The target was a DUF6415 family natural product biosynthesis protein from Streptomyces albidoflavus, possibly a single domain of it. Its site was a helical surface where nonpolar side chains lay among charged ones, and the binder was a nanobody of 119 residues.

Target sequence: MPTTETIEDLIEEGLRQGPVPSYVRVGQLNQAIRTEVARAIPLVTARAEHLPDTQRAEISAAIAAAERTLAGGLGDGLVSAVAHVQLLARHARTLRSYEPDAT

Starting nanobody sequence: EVQLVESGGGVVQPGGSLRLSCAASGSTISGSLMAWYRQAPGKQRELVALIALDGGTESADSVKGRFTISRVNAKDTVYLQMNSLRPEDTALYYCYMLNIVPGGAGSYWGQGTLVTVSS

A model of the two together, with the target as the first chain:
Amino acid sequence: MPTTETIEDLIEEGLRQGPVPSYVRVGQLNQAIRTEVARAIPLVTARAEHLPDTQRAEISAAIAAAERTLAGGLGDGLVSAVAHVQLLARHARTLRSYEPDAT
Amino acid sequence: EVQLVESGGGVVQPGGSLRLSCAASGSTISGSLMAWYRQAPGKQRELVALIALDGGTESADSVKGRFTISRVNAKDTVYLQMNSLRPEDTALYYCYMLNIVPGGAGSYWGQGTLVTVSS
């Protein structure tokens, strides 16, 4: 991962609708964004334990969806790999919005 | 089958230290985020510390400076070094593993190891 790119930049790139990235770039995004989703899950899990039932249910559904995506992979080609990375990026954005602080 | 086995819990006096271990079997930990949670009687479970795949760590404010999480991937083991223990640290401590290798098994919990801090 280039030293000047932030995780926020990489998430935004994963969400982008546009020209299909190279397979190498898709792999780089996959690795970085999967790591960020994994980092966010335990933090968001802990926060959900302290919230009212309706907020907890919303966050638990987001965690479950992220875990289902993490259980999968890039699939059989570039189109499926791009779709997987876009979905990971959506999960990362969602989970980061639930974190107990910005750090 | 992935299993997490915690050890190192026990009874200790305030100000003492313990080191918890969590050994994974059925999977390596190198592709996983590892964490420790705790649950005291009558309280909700809380995150104590996590260690990411790249070795980055985060800790709850209540244990910062006193507890240190570490991992040795070659042994498939994660550790929690607990120093300056206080009675409020009394809890059942759980190991947590989130495997992010595609085709892997997802999240796993240990059965817990009890830490009691009392005189």
């Amino acid at each position: 991962m280039p030293t000047t790119e932030t995780i926020e930049d990489l998430i935004e790139e994963g969400l982008r609708q546009g020209p299909v990235p190279s397979y190498v770039r898709v792999g780089q995004l996959n690795q970085a964004i999967r790591t960020e989703v994994a980092r966010a899950i335990p933090l968001v899990t802990a926060r959900a334990e302290h919230l009212p039932d309706t907020q907890r249910a919303e966050i638990s559904a987001a965690i479950a969806a992220a875990e289902r995506t993490l259980a999968g992979g890039l699939g059989d080609g570039l189109v499926s790999a791009v779709a997987h990375v876009q979905l990971l990026a959506r999960h990362a954005r969602t989970l980061r919005s639930y974190e107990p602080d910005a750090t | 089958e992935v299993q997490l086995v915690e050890s190192g819990g026990g009874v200790v006096q305030p100000g003492g230290s313990l080191r918890l271990s969590c050994a994974a079997s059925g999977s390596t930990i190198s592709g996983s985020l590892m964490a420790w949670y705790r649950q005291a009687p009558g309280k909700q479970r809380e995150l104590v510390a996590l260690i990411a795949l790249d070795g980055g760590t985060e800790s709850a404010d209540s244990v910062k400076g006193r507890f240190t999480i570490s991992r040795v991937n070659a042994k498939d083991t994660v550790y929690l070094q607990m120093n300056s223990l206080r009675p409020e640290d009394t809890a059942l401590y759980y190991c947590y593993m989130l495997n992010i290798v595609p085709g892997g098994a997802g999240s796993y919990w240990g059965q817990g190891t009890l830490v009691t801090v009392s005189s």

All structures and outcomes here are a model's predictions, plausible but never measured. Numbering runs sequentially along each chain, not by an antibody scheme. Every mutation was in the binder, and each trial was compared with the parent sequence, meaning the best design up to that point.

At the start, binder L33, L47, L50 and L98 covered a largely nonpolar patch around target A38, I41, P42 and L43. Binder Y37 hydrogen-bonded to the backbone of target P42, and binder Q44 reached target E49 and H50. The binder's third hypervariable loop, CDR3, extended toward target R34, L70 and A71.

In the first trial, E58Y was predicted to render the binder far less potent than the parent sequence. Binder E58, in CDR2, had formed a salt bridge with target R39, and with tyrosine the model could not place the binder reliably. Tyrosine lacks the negative charge that complements an arginine, which likely explained the loss. E58 was kept.

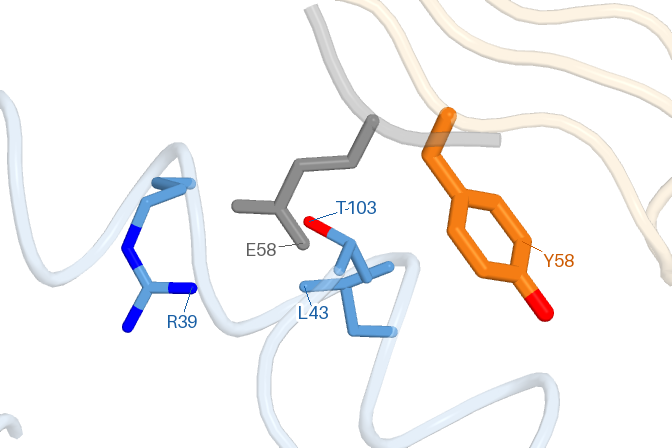
E58Y near target R39 and L43, with the old side chain in gray, the new one in orange and target residues in blue. Each close-up shows one of several predicted models, with close polar atoms joined by dashes; the text goes by what most predictions agree on, which may be fewer bonds.

Y96D was a large computed loss for binding. Binder Y96, at the base of CDR3, had only grazed target I41, P42 and E67, yet the variant had no dependable docking. Aspartate may have been a poor neighbor for two nonpolar residues and a glutamate, or the ring may have supported the loop. The tyrosine stayed.

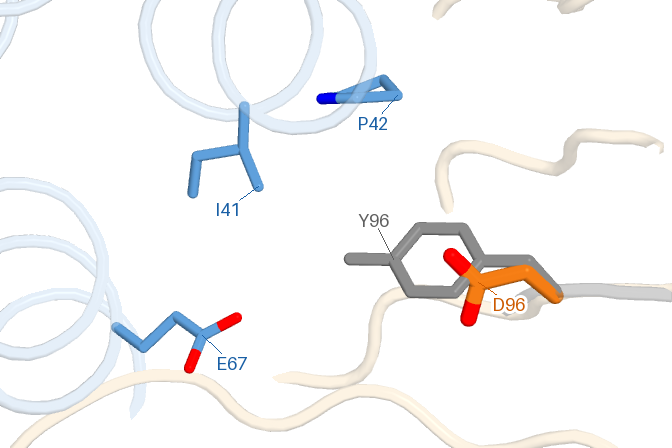
Y96D laid onto the earlier design's pose, beside target I41, P42 and E67.

The S107R variant was compared with the parent sequence, and its predicted binding was worse. Binder S107, in CDR3, had brushed target E67, whereas arginine left the complex uncertain. An opposite charge looks attractive on paper, but this long side chain may not have suited the space. It was not adopted.

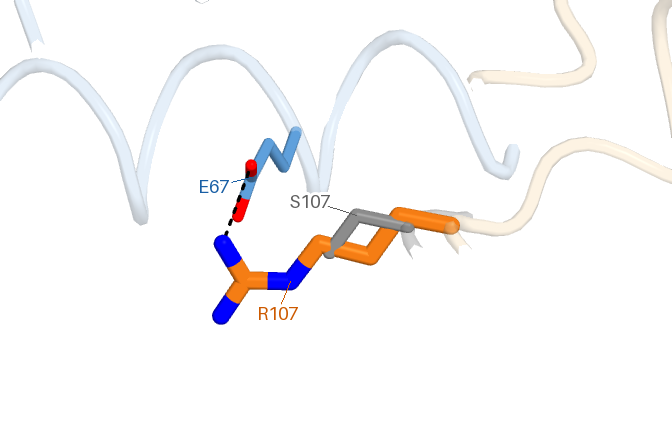
S107R beside target E67.

The I100Y variant, set against the parent sequence, was modelled as a weaker binder. Binder I100, in CDR3, had rested against target R34, A38 and L70, with a hydrogen bond from its backbone to R34. No trustworthy arrangement emerged for tyrosine, perhaps because its ring and hydroxyl fitted less well than a compact aliphatic group. I100 remained.

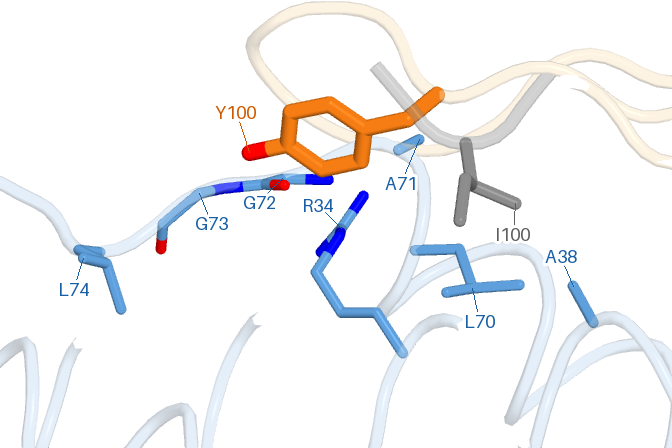
I100Y laid onto the earlier design's pose, with target R34, A38, L70 and A71 among the residues drawn.

L33I was expected to make the binder much less potent. Binder L33, in CDR1, had lain against target A38, R39 and P42, and with isoleucine the binding geometry became uncertain. The two residues are isomers, so the position was probably sensitive to shape, although the contacts did not reveal how. The parent sequence was unchanged.

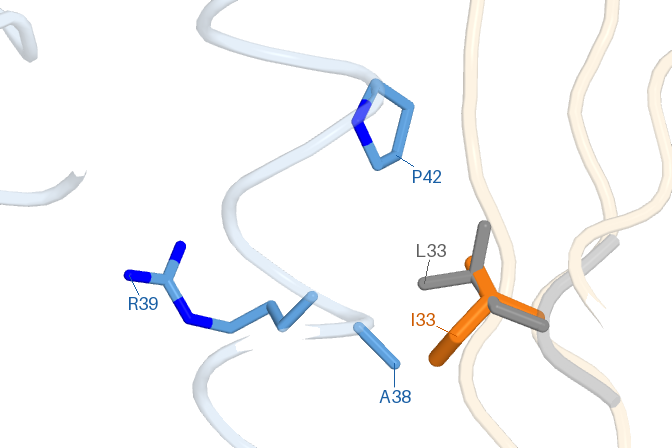
L33I beside target A38, R39 and P42.

G104S was a predicted gain for binding. Neither glycine nor serine at this CDR3 position touched the target consistently, so contacts did not explain the result. Serine allows fewer backbone conformations and might have steadied the loop. The variant became the parent sequence.

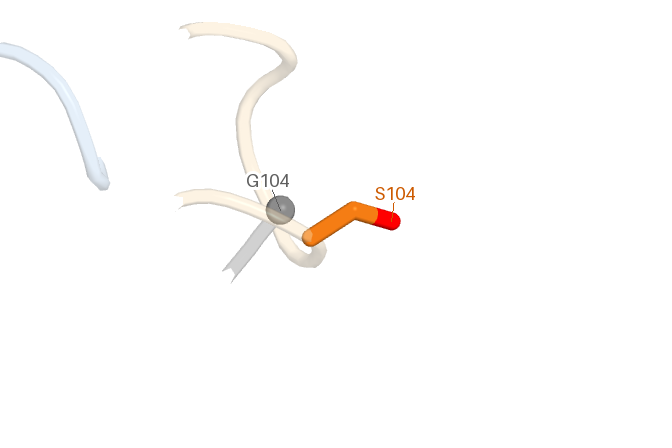
G104S, with no target residue close enough to be drawn.

A variant combining L50E, I100W and P102T was judged far worse in computed binding. Binder L50, in CDR2, had covered target P42 and L43, I100 had met target R34, A38 and L70, and P102 had sat against target R34, G72 and G73. The model found no convincing complex. A charge on the nonpolar patch, a bulky indole or the loss of proline's rigidity could each have contributed, and all three mutations were dropped.

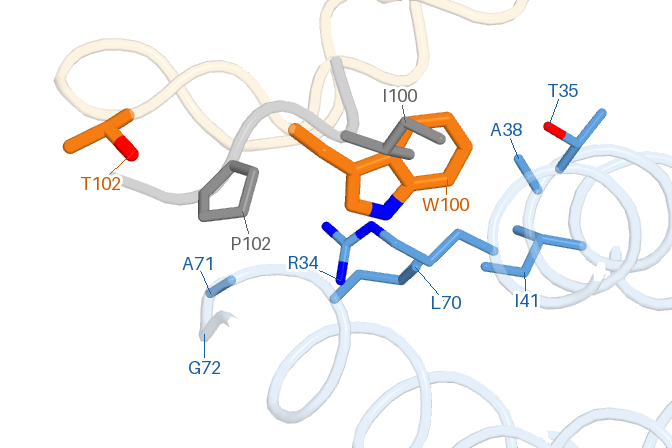
I100W and P102T laid onto the earlier design's pose, near target R34, A38, L70 and A71.

The variant carrying L33Y, I100Q and P102H was a much weaker binder than the parent sequence in the prediction. The original residues had together spanned target R34, A38, R39, P42, L70, G72 and G73, and their replacements gave no reliable placement. Each swapped a nonpolar side chain for a larger, more polar one, which may have spoiled the fit, but none could be singled out. None was kept.

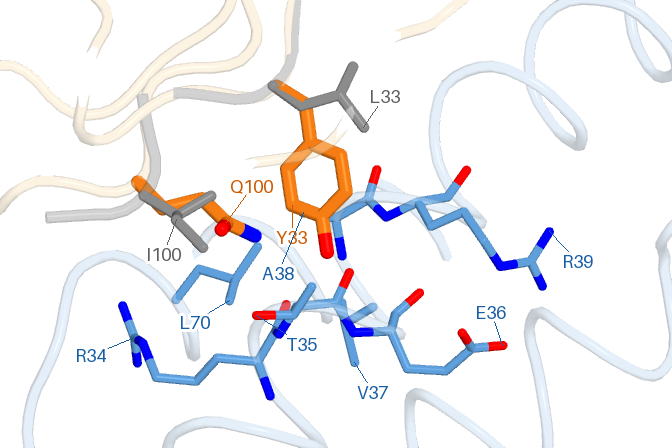
I100Q and L33Y laid onto the earlier design's pose, near target R34, A38, R39 and L70.

A52G was predicted to render the binder more potent. Binder A52, in CDR2, had made marginal contact with target T35, while glycine made no lasting contact. Removing the methyl group may have let the loop settle more comfortably against the helix, though the contacts did not establish this. G52 joined S104 in the parent sequence.

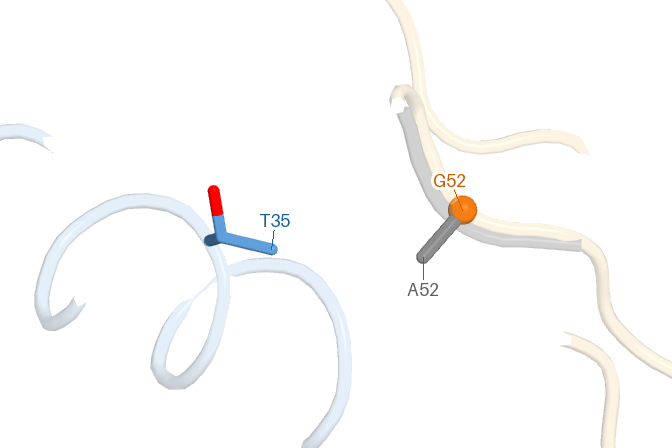
A52G beside target T35.

S107T was a modelled gain for binding. Where binder S107 had only skimmed target E67, threonine formed a hydrogen bond with it. Both residues carry a hydroxyl, but threonine's extra methyl group may have held it in a better orientation toward the carboxylate. T107 was carried forward.

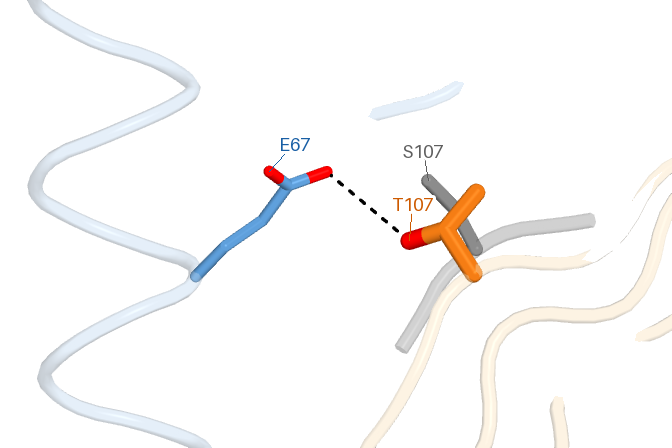
S107T beside target E67.

The T107D variant was then assessed, and its predicted binding was far worse. Binder T107 had hydrogen-bonded to target E67, whereas aspartate offered no donor and brought a like charge, and the docking became unreliable. Taken with the serine and arginine results, this suggested that the position preferred a small, neutral hydrogen-bond donor. Threonine stayed.

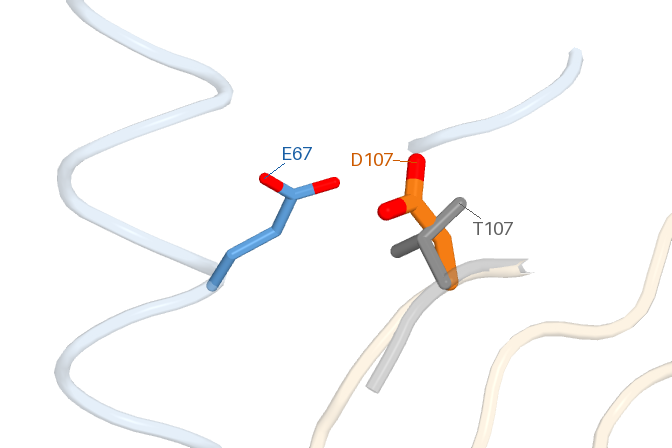
T107D laid onto the earlier design's pose, beside target E67.

The variant with L50A, L98P and P102D, set against the parent sequence, was computed to be a far weaker binder. In the parent sequence, binder L50 had contacted target L43, L98 had covered target A38 and I41, and P102 had met target R34, G72 and G73. The variant could not be positioned with confidence. Shortening both leucines plausibly removed nonpolar surface, and moving a proline could have reshaped CDR3, but these effects were inseparable. The set was discarded.

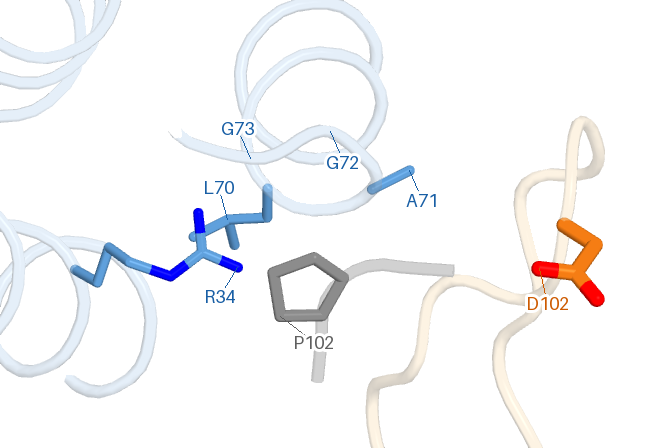
P102D laid onto the earlier design's pose, near target R34, G72 and G73.

Together, L33V, V101Q and G106R were expected to make the binder more potent. Binder V33 kept only target A38 from the contacts leucine had made with A38, R39 and P42. In CDR3, Q101 lightly touched target A71 where valine had made no regular contact, and R106, like the glycine before it, had no stable partner on the target.

The interface also shifted elsewhere. Binder Y37 gained contact with target A46, binder L53 met target T35, and the backbone of binder R45 hydrogen-bonded to target H50, while binder I100 lost its hold on target R34 and A38. The benefit may have come from this reseating, and no single mutation could be credited. Since valine branches near the backbone just as isoleucine does, branching alone was an unlikely explanation for the L33I result. All three mutations entered the parent sequence.

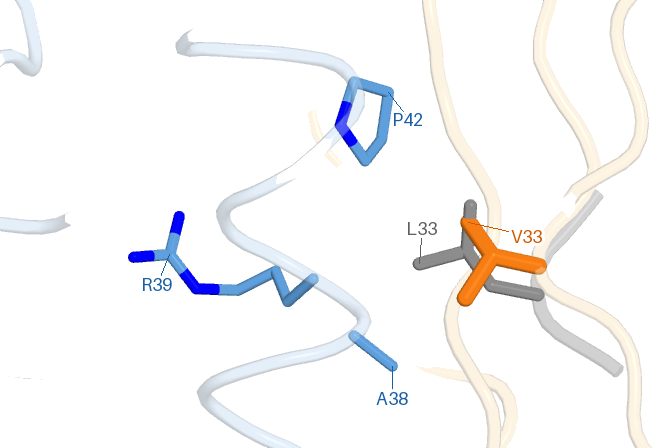
L33V beside target A38, R39 and P42.

L53K was a predicted loss for binding. Binder L53, in CDR2, had nestled against target T35 and A38, but lysine only grazed target Q31 and T35. Binder L50 and A105 picked up contacts with target P42 and L70, respectively, while binder L47, D54 and I100 lost theirs with P42, T35 and L70. A flexible, charged side chain probably covered this part of the helix less well, and leucine was retained.

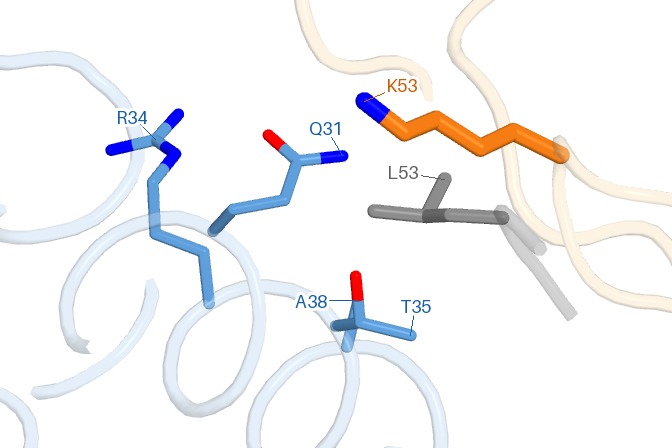
L53K beside target Q31, R34, T35 and A38.

The G103I variant was compared with the parent sequence, and its modelled binding was far worse. Binder G103, in CDR3, had formed a backbone-to-backbone hydrogen bond with target A71, and isoleucine left no credible docking. So close an approach may have needed glycine's small size or its unusual backbone angles. G103 was kept.

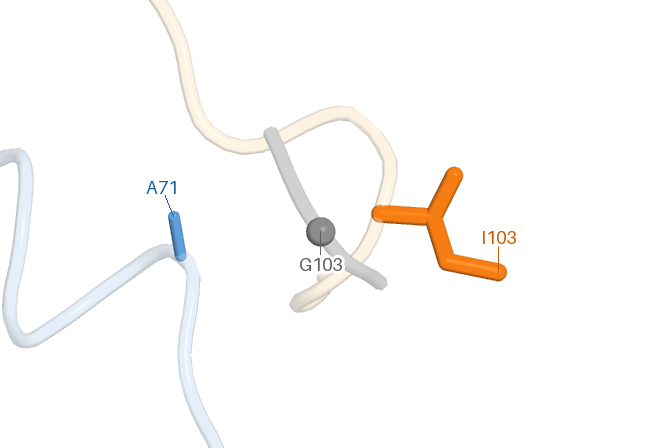
G103I beside target A71.

The G103A variant was also a much weaker binder in the prediction. Its backbone bond to target A71 survived, binder I100 regained target R34 and A38, and binder A105 met target L70. However, binder Y37 and L47 lost their nonpolar contact with target P42, and binder Q44 no longer lay against target H50. Even a methyl group here appeared to shift the binder at the framework's expense, so glycine remained.

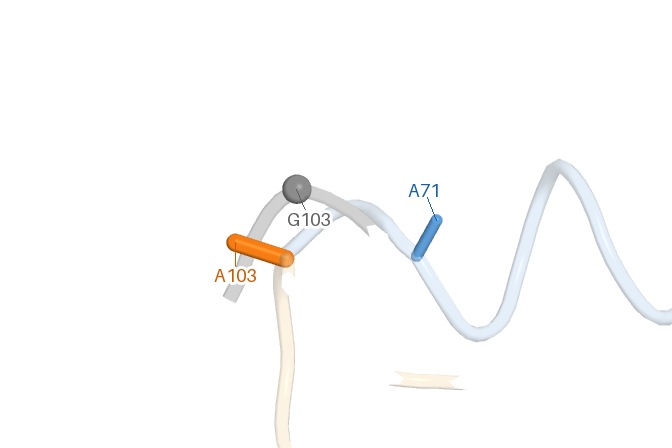
G103A beside target A71.

Q101N was predicted to render the binder far less potent. Binder Q101 had brushed target A71, whereas the shorter asparagine brushed target R34 and L70. Binder I100 again recovered R34 and A38, and binder A105 reached L70, but binder L47 lost target P42 and binder L53 lost target T35 and A38. As with G103A, new CDR3 contacts apparently failed to offset losses on the central patch, though why one methylene mattered so much was unclear. Q101 stayed.

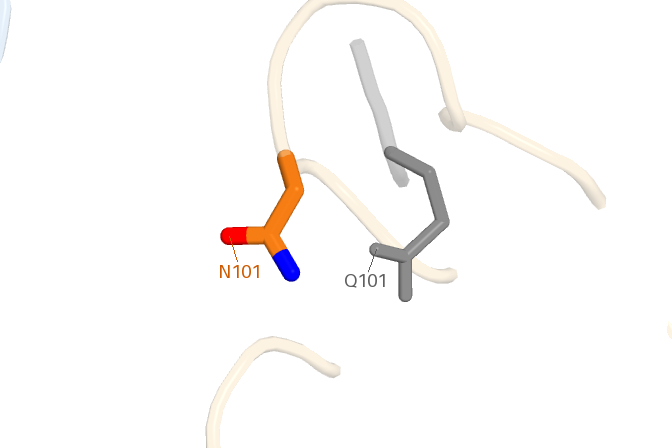
Q101N, with no target residue close enough to be drawn.

The best design overall carried L33V, A52G, V101Q, G104S, G106R and S107T. Its predicted binding was far better than that of the starting nanobody, and its interface was modelled with confidence.

Final nanobody sequence: EVQLVESGGGVVQPGGSLRLSCAASGSTISGSVMAWYRQAPGKQRELVALIGLDGGTESADSVKGRFTISRVNAKDTVYLQMNSLRPEDTALYYCYMLNIQPGSARTYWGQGTLVTVSS

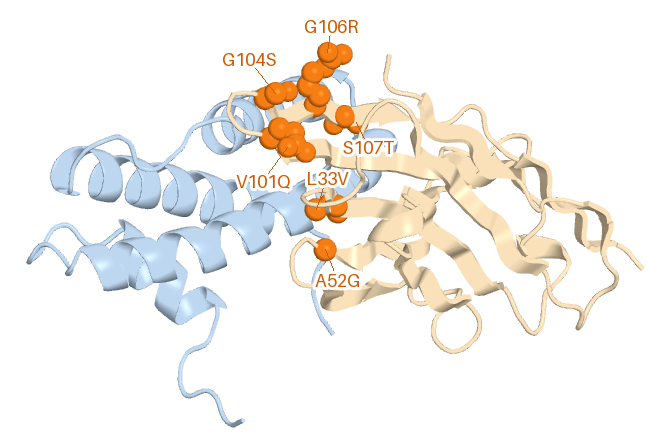
The whole final complex, with the target in pale blue, the binder in pale orange and side chains that differ from the start as orange spheres.

For this target, the predictions favored nonpolar cover over T35, A38, I41, P42 and L43, supplied by aliphatic binder residues V33, L47, L50, L53 and L98 and aromatic Y37 and Y96, with binder I100 against target L70. Around that patch they favored matched polar partners: an acid at binder 58 for target R39, and a small hydroxyl side chain, best threonine, at binder 107 for target E67. Binder Q44 and R45 engaged target E49 and H50, including a salt bridge from R45 to E49, although neither binder position was varied. The models also preferred glycine at binder 103, whose backbone bonded to target A71, along with G52, S104 and glutamine over asparagine at 101.

The predictions argued against charged residues at binder 53, 96 and 107, isoleucine at 33, an aromatic ring at 100 and added bulk at 103. They also disfavored variants that gained CDR3 contacts while loosening the framework's hold on target P42.